Mutations in a minibinder against EthD

The target is the ethyl tert-butyl ether degradation protein EthD from Pseudomonadota.

Target sequence: MLVVLGFYRRKPGLSHQEFSDYWTNVHGPMLRDHPDIAPHIKYYVQHHLEPNPSGDMRDIGFDGFSEAWYDSAEDRARVVQSAAFQAIREDEAMFIDLTQTRVSVIDTQRVIIDNR

Starting binder sequence: GVKIYKVWYDDEYGNIRPLEEVTSPEDVKEAISFGIFVVVSDDGQDVQFVNIDDDVTTPEELLENIEEKLKEKVGDDFELVPAGQ

Folding the sequences together gives this model.
């Protein structure tokens, strides 16, 4: 299982709310509904960070981050290199400052407390 | 003035990297493996994606090919520079 986090800053000129609404209502469905993408992503969550009272980011430089699970690094590579995923990358340019995007792979997850 | 575009490339993890990091034929091979180059205007409002030809081998050839692909999208009236750190 490969777990990937994508950290995003909103495109210059957007408010945080505009970024969040586009991400969930426009961008998210493009992943969920695409037959060549959605079956390869085992779990996908958008983490929308709470803005500070001035409406800017909470000191970490991002408006939100995605969490996506794939079966393997090879499976993810095939998806992200596909023509289908090209459209996803192009749509990111509509609401994300791509030059500020940071991607991280989770090495390991260790559950310490689970009271859910 | 002439419109200025800066160019980045997408690494295998999906990070956008400055094209100035691509300085050898080996760097070119790595960058081309995903074939996605991101070109952004100085004001950040015009973002173009270009795919390059797979017979490109040097950093100079790479920039020339990106410029050709960008011309197809936005015309000839621009200056293209590799993005820096």
């Amino acid at each position: 299982m490969l777990v990937v986090l994508g950290f995003y800053r909103r495109k210059p000129g957007l408010s945080h709310q505009e970024f969040s609404d586009y991400w969930t209502n426009v961008h998210g469905p493009m992943l969920r509904d695409h037959p060549d993408i959605a079956p390869h992503i085992k779990y996908y969550v958008q983490h929308h960070l709470e803005p500070n009272p001035s409406g800017d980011m909470r000191d970490i430089g991002f408006d939100g981050f995605s969490e996506a699970w794939y079966d393997s690094a090879e499976d993810r590579a095939r998806v992200v290199q596909s023509a289908a995923f090209q459209a996803i990358r192009e749509d990111e340019a509509m609401f994300i400052d791509l030059t500020q995007t940071r991607v991280s792979v989770i090495d390991t997850q260790r559950v310490i407390i689970d009271n859910r | 003035g002439v419109k200025i575009y800066k160019v980045w490339y997408d690494d295998e993890y999906g990070n956008i990297r400055p094209l100035e990091e691509v300085t050898s034929p080996e760097d070119v091979k790595e960058a081309i493996s995903f074939g996605i180059f991101v070109v952004v205007s100085d004001d950040g409002q015009d973002v173009q994606f270009v795919n390059i030809d797979d017979d490109v081998t040097t950093p100079e050839e790479l920039l020339e090919n990106i410029e050709e692909k960008l011309k197809e999208k936005v015309g000839d009236d621009f200056e293209l520079v590799p993005a820096g750190q």

All structures and binding effects described here are computed predictions, not experimental measurements.

1. The starting binder is the first template, meaning the best design so far, on which each mutation is made and against which it is judged. Phe34→Gln changes a residue in the binder's first helix that only grazes target Gln81. The Phe34→Gln variant is predicted to keep its affinity. The glutamine makes no lasting contact with the target, which suggests that the aromatic ring adds little here. The template keeps Phe34.

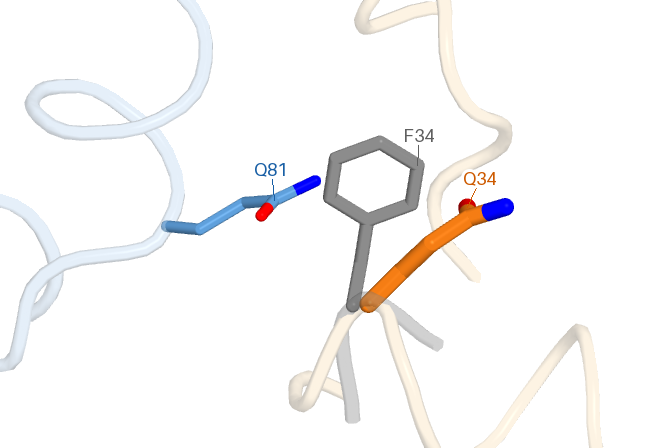
Phe34→Gln beside target Gln81, with the old side chain in gray, the new one in orange and the target in blue. Here and below, any dashes link polar atoms that lie close in one sampled model; some don't hold up in repeat predictions, and the text doesn't count them.

2. Tyr13→Glu alters a binder loop residue that lies against target Val105 and hydrogen bonds through its backbone to target Arg76. In this binder, the mutation does not appreciably alter predicted binding. Glutamate gives up the Val105 contact but retains the bond to Arg76, as a backbone interaction often survives a change of side chain. The ring's packing seems dispensable, and the template is unchanged.

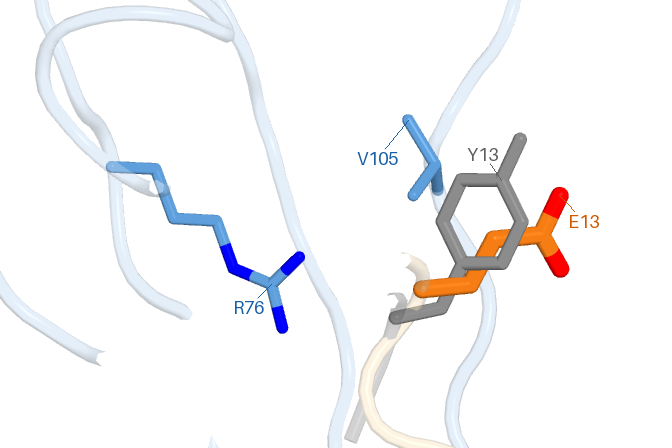
Tyr13→Glu with target Arg76 and Val105.

3. Asn15→Ser shortens a side chain on the binder's second strand. The asparagine rests against target Val103 and hydrogen bonds to its backbone. If this mutation is introduced, binding to the target is expected to weaken greatly. The design has no reliable bound structure, so its contacts cannot be described. Serine can form hydrogen bonds too, but it may be too short to reach the target backbone. Asn15 stays.

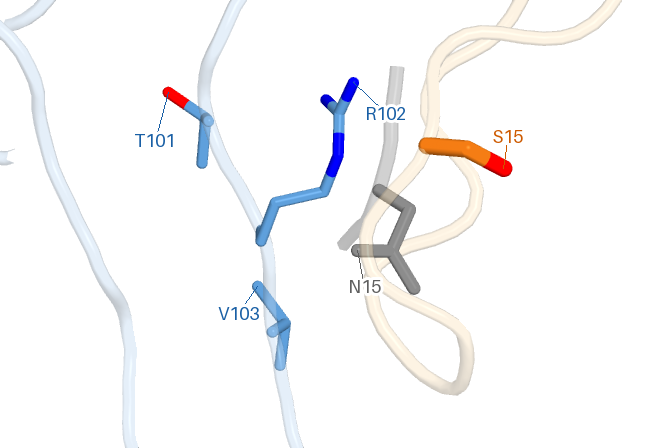
Asn15→Ser with target Thr101, Arg102 and Val103.

4. Gly44→Lys puts a long, positively charged side chain in a binder loop, where glycine only brushes target Lys11. The Gly44→Lys variant gains a great deal of predicted affinity. The new lysine lies against target Pro12 and Asp97, forms a salt bridge with that aspartate and hydrogen bonds to target Thr99. It probably suits this site because its hydrocarbon stem supplies packing while its charged tip reaches polar partners. This design becomes the template.

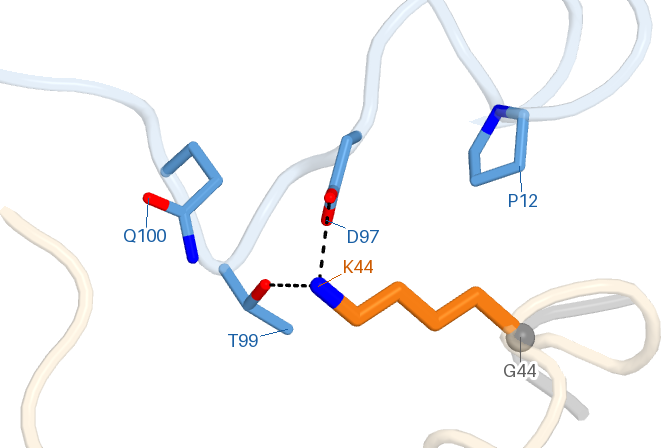
Gly44→Lys among target Pro12, Asp97, Thr99 and Gln100.

5. Asn15→Ile/Asn51→Asp replaces two binder amides. Asn15 bonds to the backbone of target Val103, while Asn51, in a loop, hydrogen bonds to target Gln86. In this binder, the pair sharply reduces predicted binding. No dependable complex emerges. Isoleucine has no polar side-chain group to offer the target backbone, which is a plausible cause, but its effect cannot be separated from that of the new charge at position 51. Neither mutation is kept.

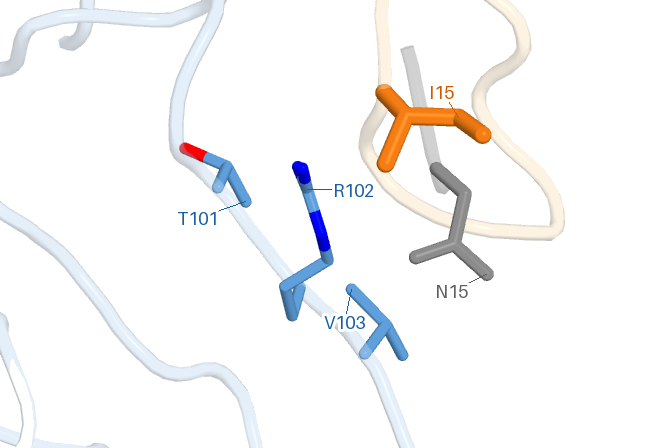
Asn15→Ile near target Thr101, Arg102 and Val103.

6. Asn15→Val places a small, branched hydrophobic residue where the binder's amide meets target Val103. With this mutation, binding is expected to become much weaker. The binder again cannot be placed on the target with confidence. Valine generally suits strands and might seem a natural neighbor for another valine, so the result suggests that hydrogen bonding matters more here than hydrophobic contact. The template retains Asn15.

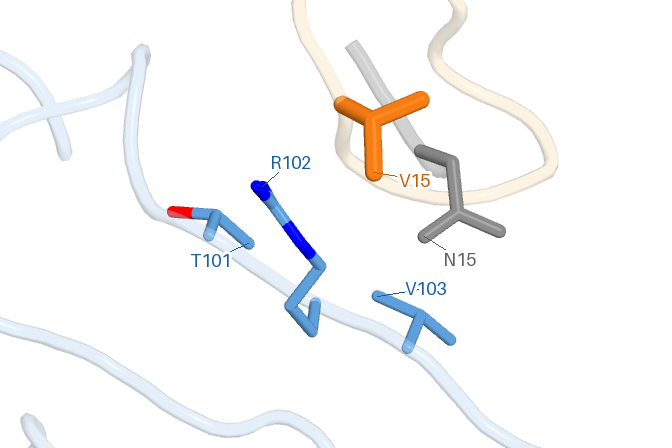
Asn15→Val alongside target Thr101, Arg102 and Val103.

7. Trp8→Tyr exchanges one aromatic residue for another on the binder's first strand, where tryptophan leans on target Thr99. The Trp8→Tyr variant is predicted to gain affinity. Tyrosine still meets Thr99, and elsewhere binder Ile36 now touches target Gln86. The smaller ring may let the two surfaces settle together more closely while still covering the threonine. The design becomes the template, carrying both Tyr8 and Lys44.

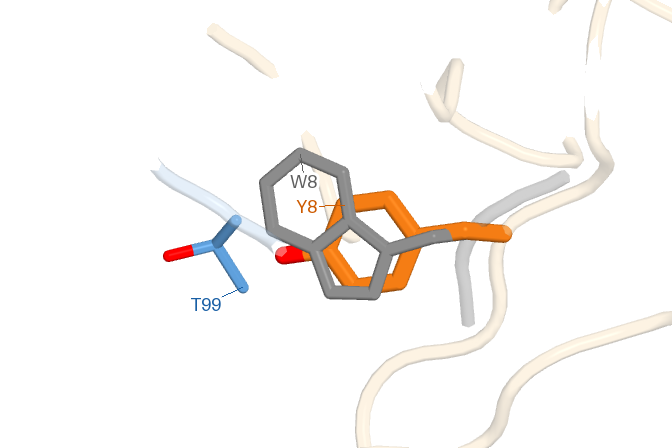
Trp8→Tyr next to target Thr99.

8. Phe34→Tyr/Ile36→Pro changes the binder helix residue that skims target Gln81 and the loop residue that contacts target Gln86. In this binder, the combination boosts computed binding. Tyr34 remains at the edge of Gln81 and Pro36 sits against Gln86, so the contacts do not explain the gain. Proline might steady the loop by restricting its backbone, but neither mutation can be given the credit alone. Both enter the template.

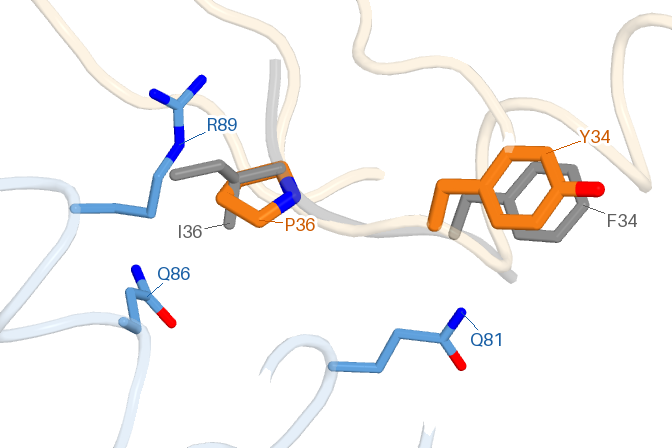
Phe34→Tyr/Ile36→Pro with target Gln81, Gln86 and Arg89.

9. Tyr8→Met swaps the binder ring lying on target Thr99 for a flexible, unbranched side chain. If it is introduced, binding to the target is predicted to weaken. Methionine still reaches Thr99, but binder Ile16, on the second strand, loses its contacts with target Leu98 and Thr99. An aromatic ring at position 8 may therefore support the surrounding packing as well as making a contact of its own. Tyr8 is retained.

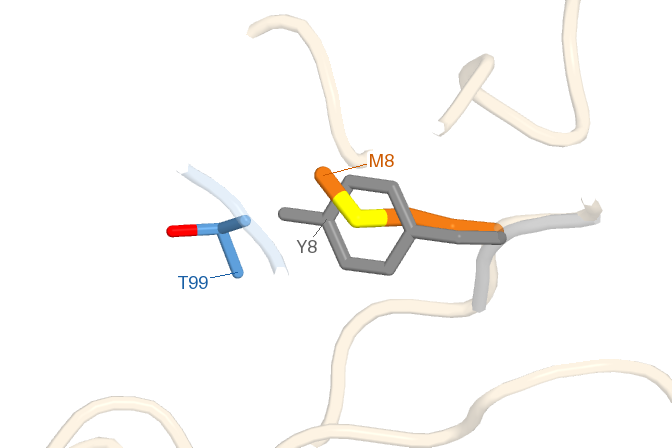
Tyr8→Met beside target Thr99.

10. Lys44→His replaces the binder loop residue that rests on target Pro12 and Asp97, pairs with the charge of Asp97 and hydrogen bonds to target Thr99. The Lys44→His variant loses predicted affinity. Histidine touches Pro12 and Thr99 and hydrogen bonds to Asp97, but the salt bridge and the bond to Thr99 are gone. Being shorter and mostly uncharged at neutral pH, it is probably a poorer partner for the aspartate. The template keeps Lys44.

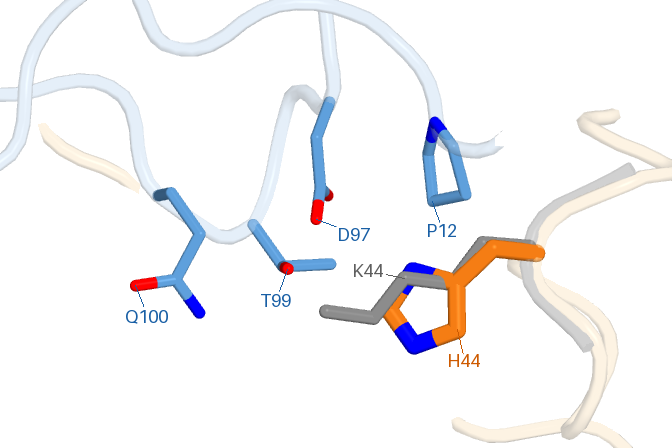
Lys44→His among target Pro12, Asp97, Thr99 and Gln100.

11. Tyr8→Leu/Asn15→Asp changes both the binder ring on target Thr99 and the amide bonded to target Val103. In this binder, the two mutations greatly reduce modelled binding. Leu8 still touches Thr99, while Asp15 keeps a bond to the Val103 backbone and adds packing and a salt bridge with target Arg102. However, position 15 no longer nestles against Val103, and binder Ile16 loses target Leu98 and Thr99, as it does with Met8. Lost packing and the cost of partly burying a charge could each outweigh the new salt bridge. The template is unchanged.

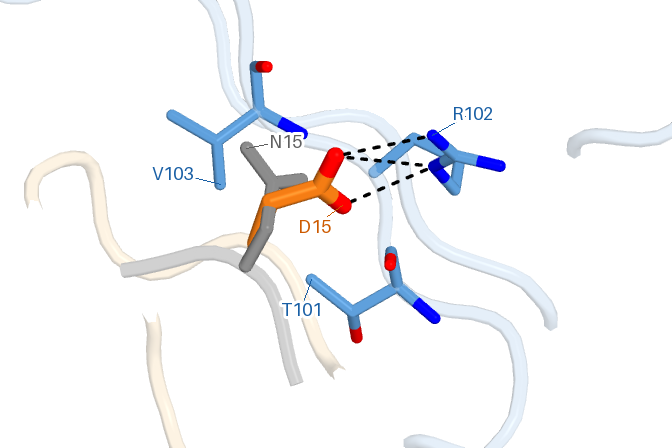
Asn15→Asp with target Thr101, Arg102 and Val103.

12. Tyr34→Leu/Phe49→Tyr alters the binder's marginal contact with target Gln81 and a ring on its fourth strand that lies across target Arg89, Glu90, Ala93 and Leu98. If the pair is introduced, binding is expected to weaken. Leu34 remains peripheral. Tyr49 hydrogen bonds to the Arg89 backbone and touches Arg89 and Glu90, but loses Ala93 and Leu98. Accommodating the hydroxyl may draw the ring off these hydrophobic residues, though Leu34 could also contribute. Neither mutation is carried forward.

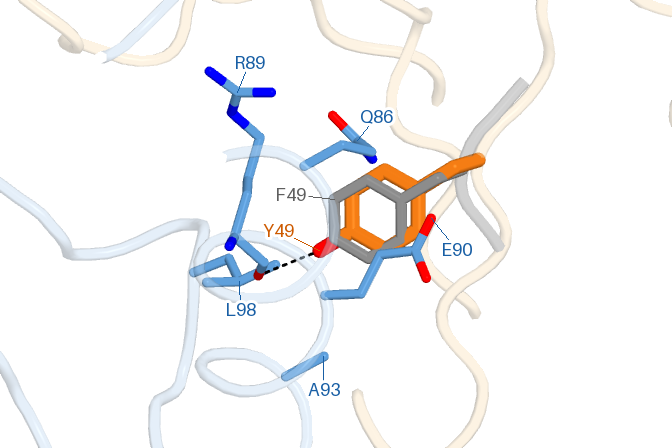
Phe49→Tyr with target Gln86, Arg89, Glu90, Ala93 and Leu98.

13. Asn15→Val is now made in the template containing Tyr8, Tyr34 and Pro36, where the binder's asparagine still touches target Val103 and bonds to its backbone. The variant is predicted to lose much of its affinity. As in design 6, no trustworthy bound arrangement is found. The gains made elsewhere apparently cannot make up for removing this amide, and Asn15 stays.

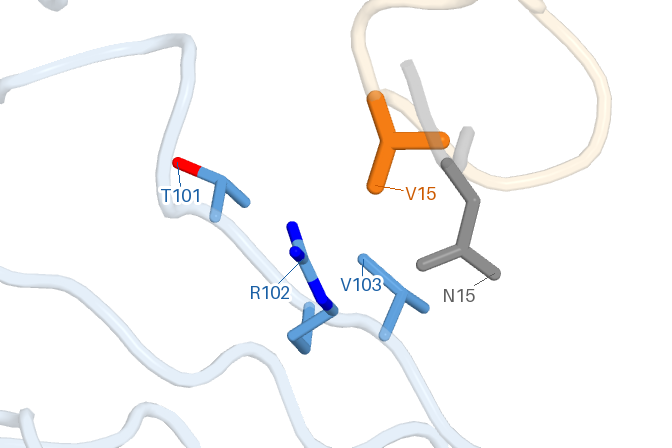
Asn15→Val near target Thr101, Arg102 and Val103.

14. Lys44→Asn/Val47→Met replaces the binder lysine that engages target Pro12, Asp97 and Thr99, along with a fourth-strand valine that sits on target Ala93. In this binder, the pair strongly reduces predicted binding. Asn44 touches Pro12 and Asp97 and hydrogen bonds to Asp97 and Thr99, but forms no salt bridge. Met47 reaches target Lys11 and Leu98 as well as Ala93, while binder Ile16 loses Leu98. The missing charge, crowding by methionine or both may be responsible. The template keeps Lys44 and Val47.

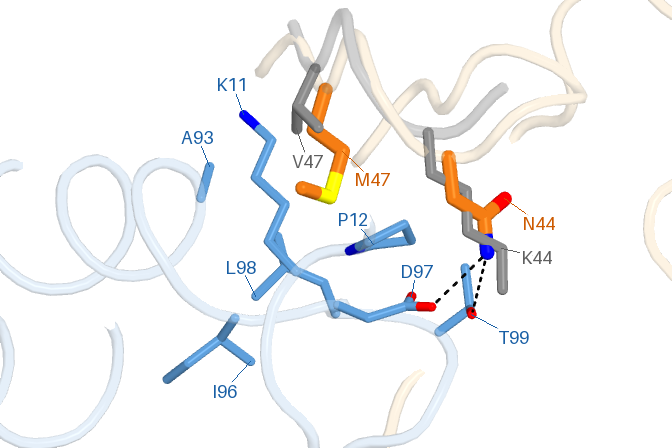
Lys44→Asn/Val47→Met amid target Lys11, Pro12, Ala93, Asp97, Leu98 and Thr99.

15. Tyr34→Phe/Phe49→His restores the binder's original ring near target Gln81 and changes the one spanning target Arg89, Glu90, Ala93 and Leu98. With both introduced, binding is predicted to weaken. Phe34 makes only glancing contact with Gln81 and Arg89, and His49 retains just Glu90. A smaller, more polar ring seems to cover this patch poorly, echoing the loss of Ala93 and Leu98 with Tyr49. The effect of position 49 is again not isolated, and both mutations are set aside.

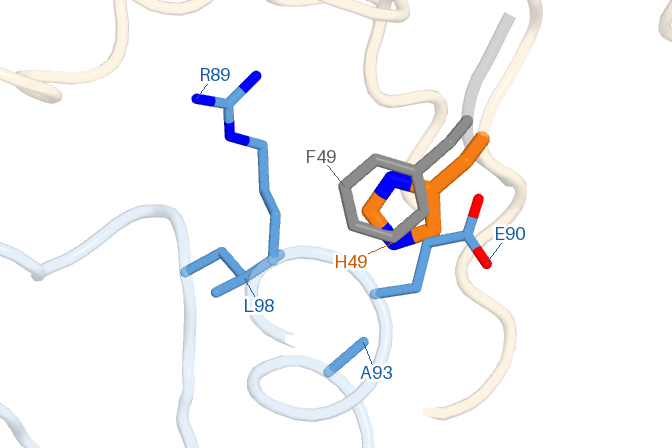
Phe49→His with target Arg89, Glu90, Ala93 and Leu98.

16. Asn51→Ser shortens a binder loop residue that, in the current template, only just reaches target Gln86. The Asn51→Ser variant keeps about the same predicted affinity. Serine has no persistent partner on the target, so the asparagine's light contact probably contributes little. With no clear gain, the template keeps Asn51.

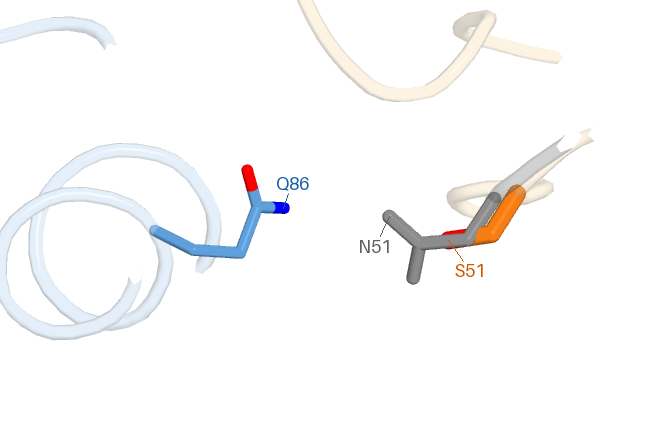
Asn51→Ser beside target Gln86.

17. Val40→Ala trims a side chain on the binder's third strand that fits against target Thr99. In this binder, the mutation reduces computed binding. Alanine scarcely reaches the threonine, and although binder Lys44 now leans on Thr99, that does not appear to compensate. Valine's branched side chain probably fills space that alanine leaves open. Val40 is retained.

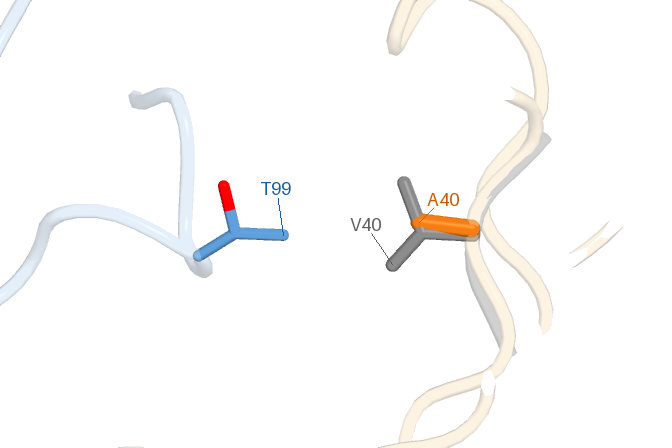
Val40→Ala next to target Thr99.

The best design overall is design 8, which differs from the start by Trp8→Tyr/Phe34→Tyr/Ile36→Pro/Gly44→Lys. It is predicted to bind far better than the starting binder, and its interface is modelled with confidence.

Final binder sequence: GVKIYKVYYDDEYGNIRPLEEVTSPEDVKEAISYGPFVVVSDDKQDVQFVNIDDDVTTPEELLENIEEKLKEKVGDDFELVPAGQ

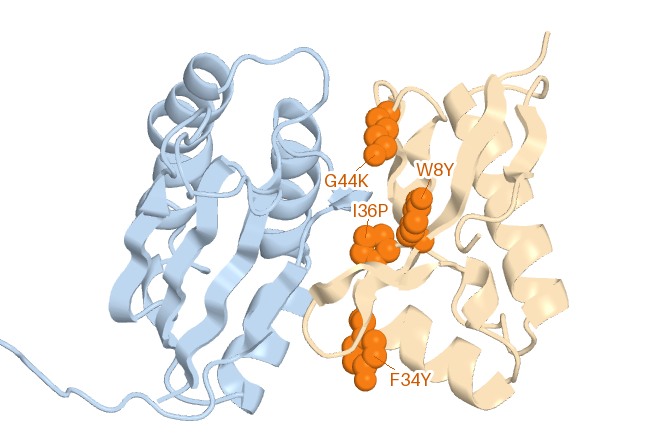
The whole final complex, with the target in pale blue, the binder in pale orange and the side chains that differ from the start as orange spheres.

Against this target, the predictions favor well-matched polar side chains at binder positions 15 and 44. Position 15 calls for asparagine, whose neutral amide meets the backbone of target Val103. Serine and valine fare far worse there, as do the double mutants containing isoleucine or aspartate. Position 44 does best with lysine, which is long and charged enough to pair with target Asp97 while reaching target Pro12 and Thr99.

Around target Thr99, the predictions favor close packing by binder Tyr8, Ile16 and Val40. Tyrosine outperforms both tryptophan and methionine at position 8, and valine outperforms alanine at position 40. Over target Arg89, Glu90, Ala93 and Leu98, the nonpolar ring of binder Phe49 appears preferable, with a compact Val47 nearby, although the evidence for both comes from double mutants. Binder Tyr34 and Pro36 are favored as a pair. The best design also keeps a salt bridge from binder Asp10 to target Arg89 and a hydrogen bond from binder Gln45 to the backbone of target Pro12, neither of which is tested by mutation.

Binder positions 13, 34 and 51 tolerate the single mutations tried. What the predictions argue against is replacing Asn15, removing the charge at position 44, making the ring at position 49 more polar, or loosening the packing around target Leu98 and Thr99, even when a new hydrogen bond or salt bridge appears in exchange.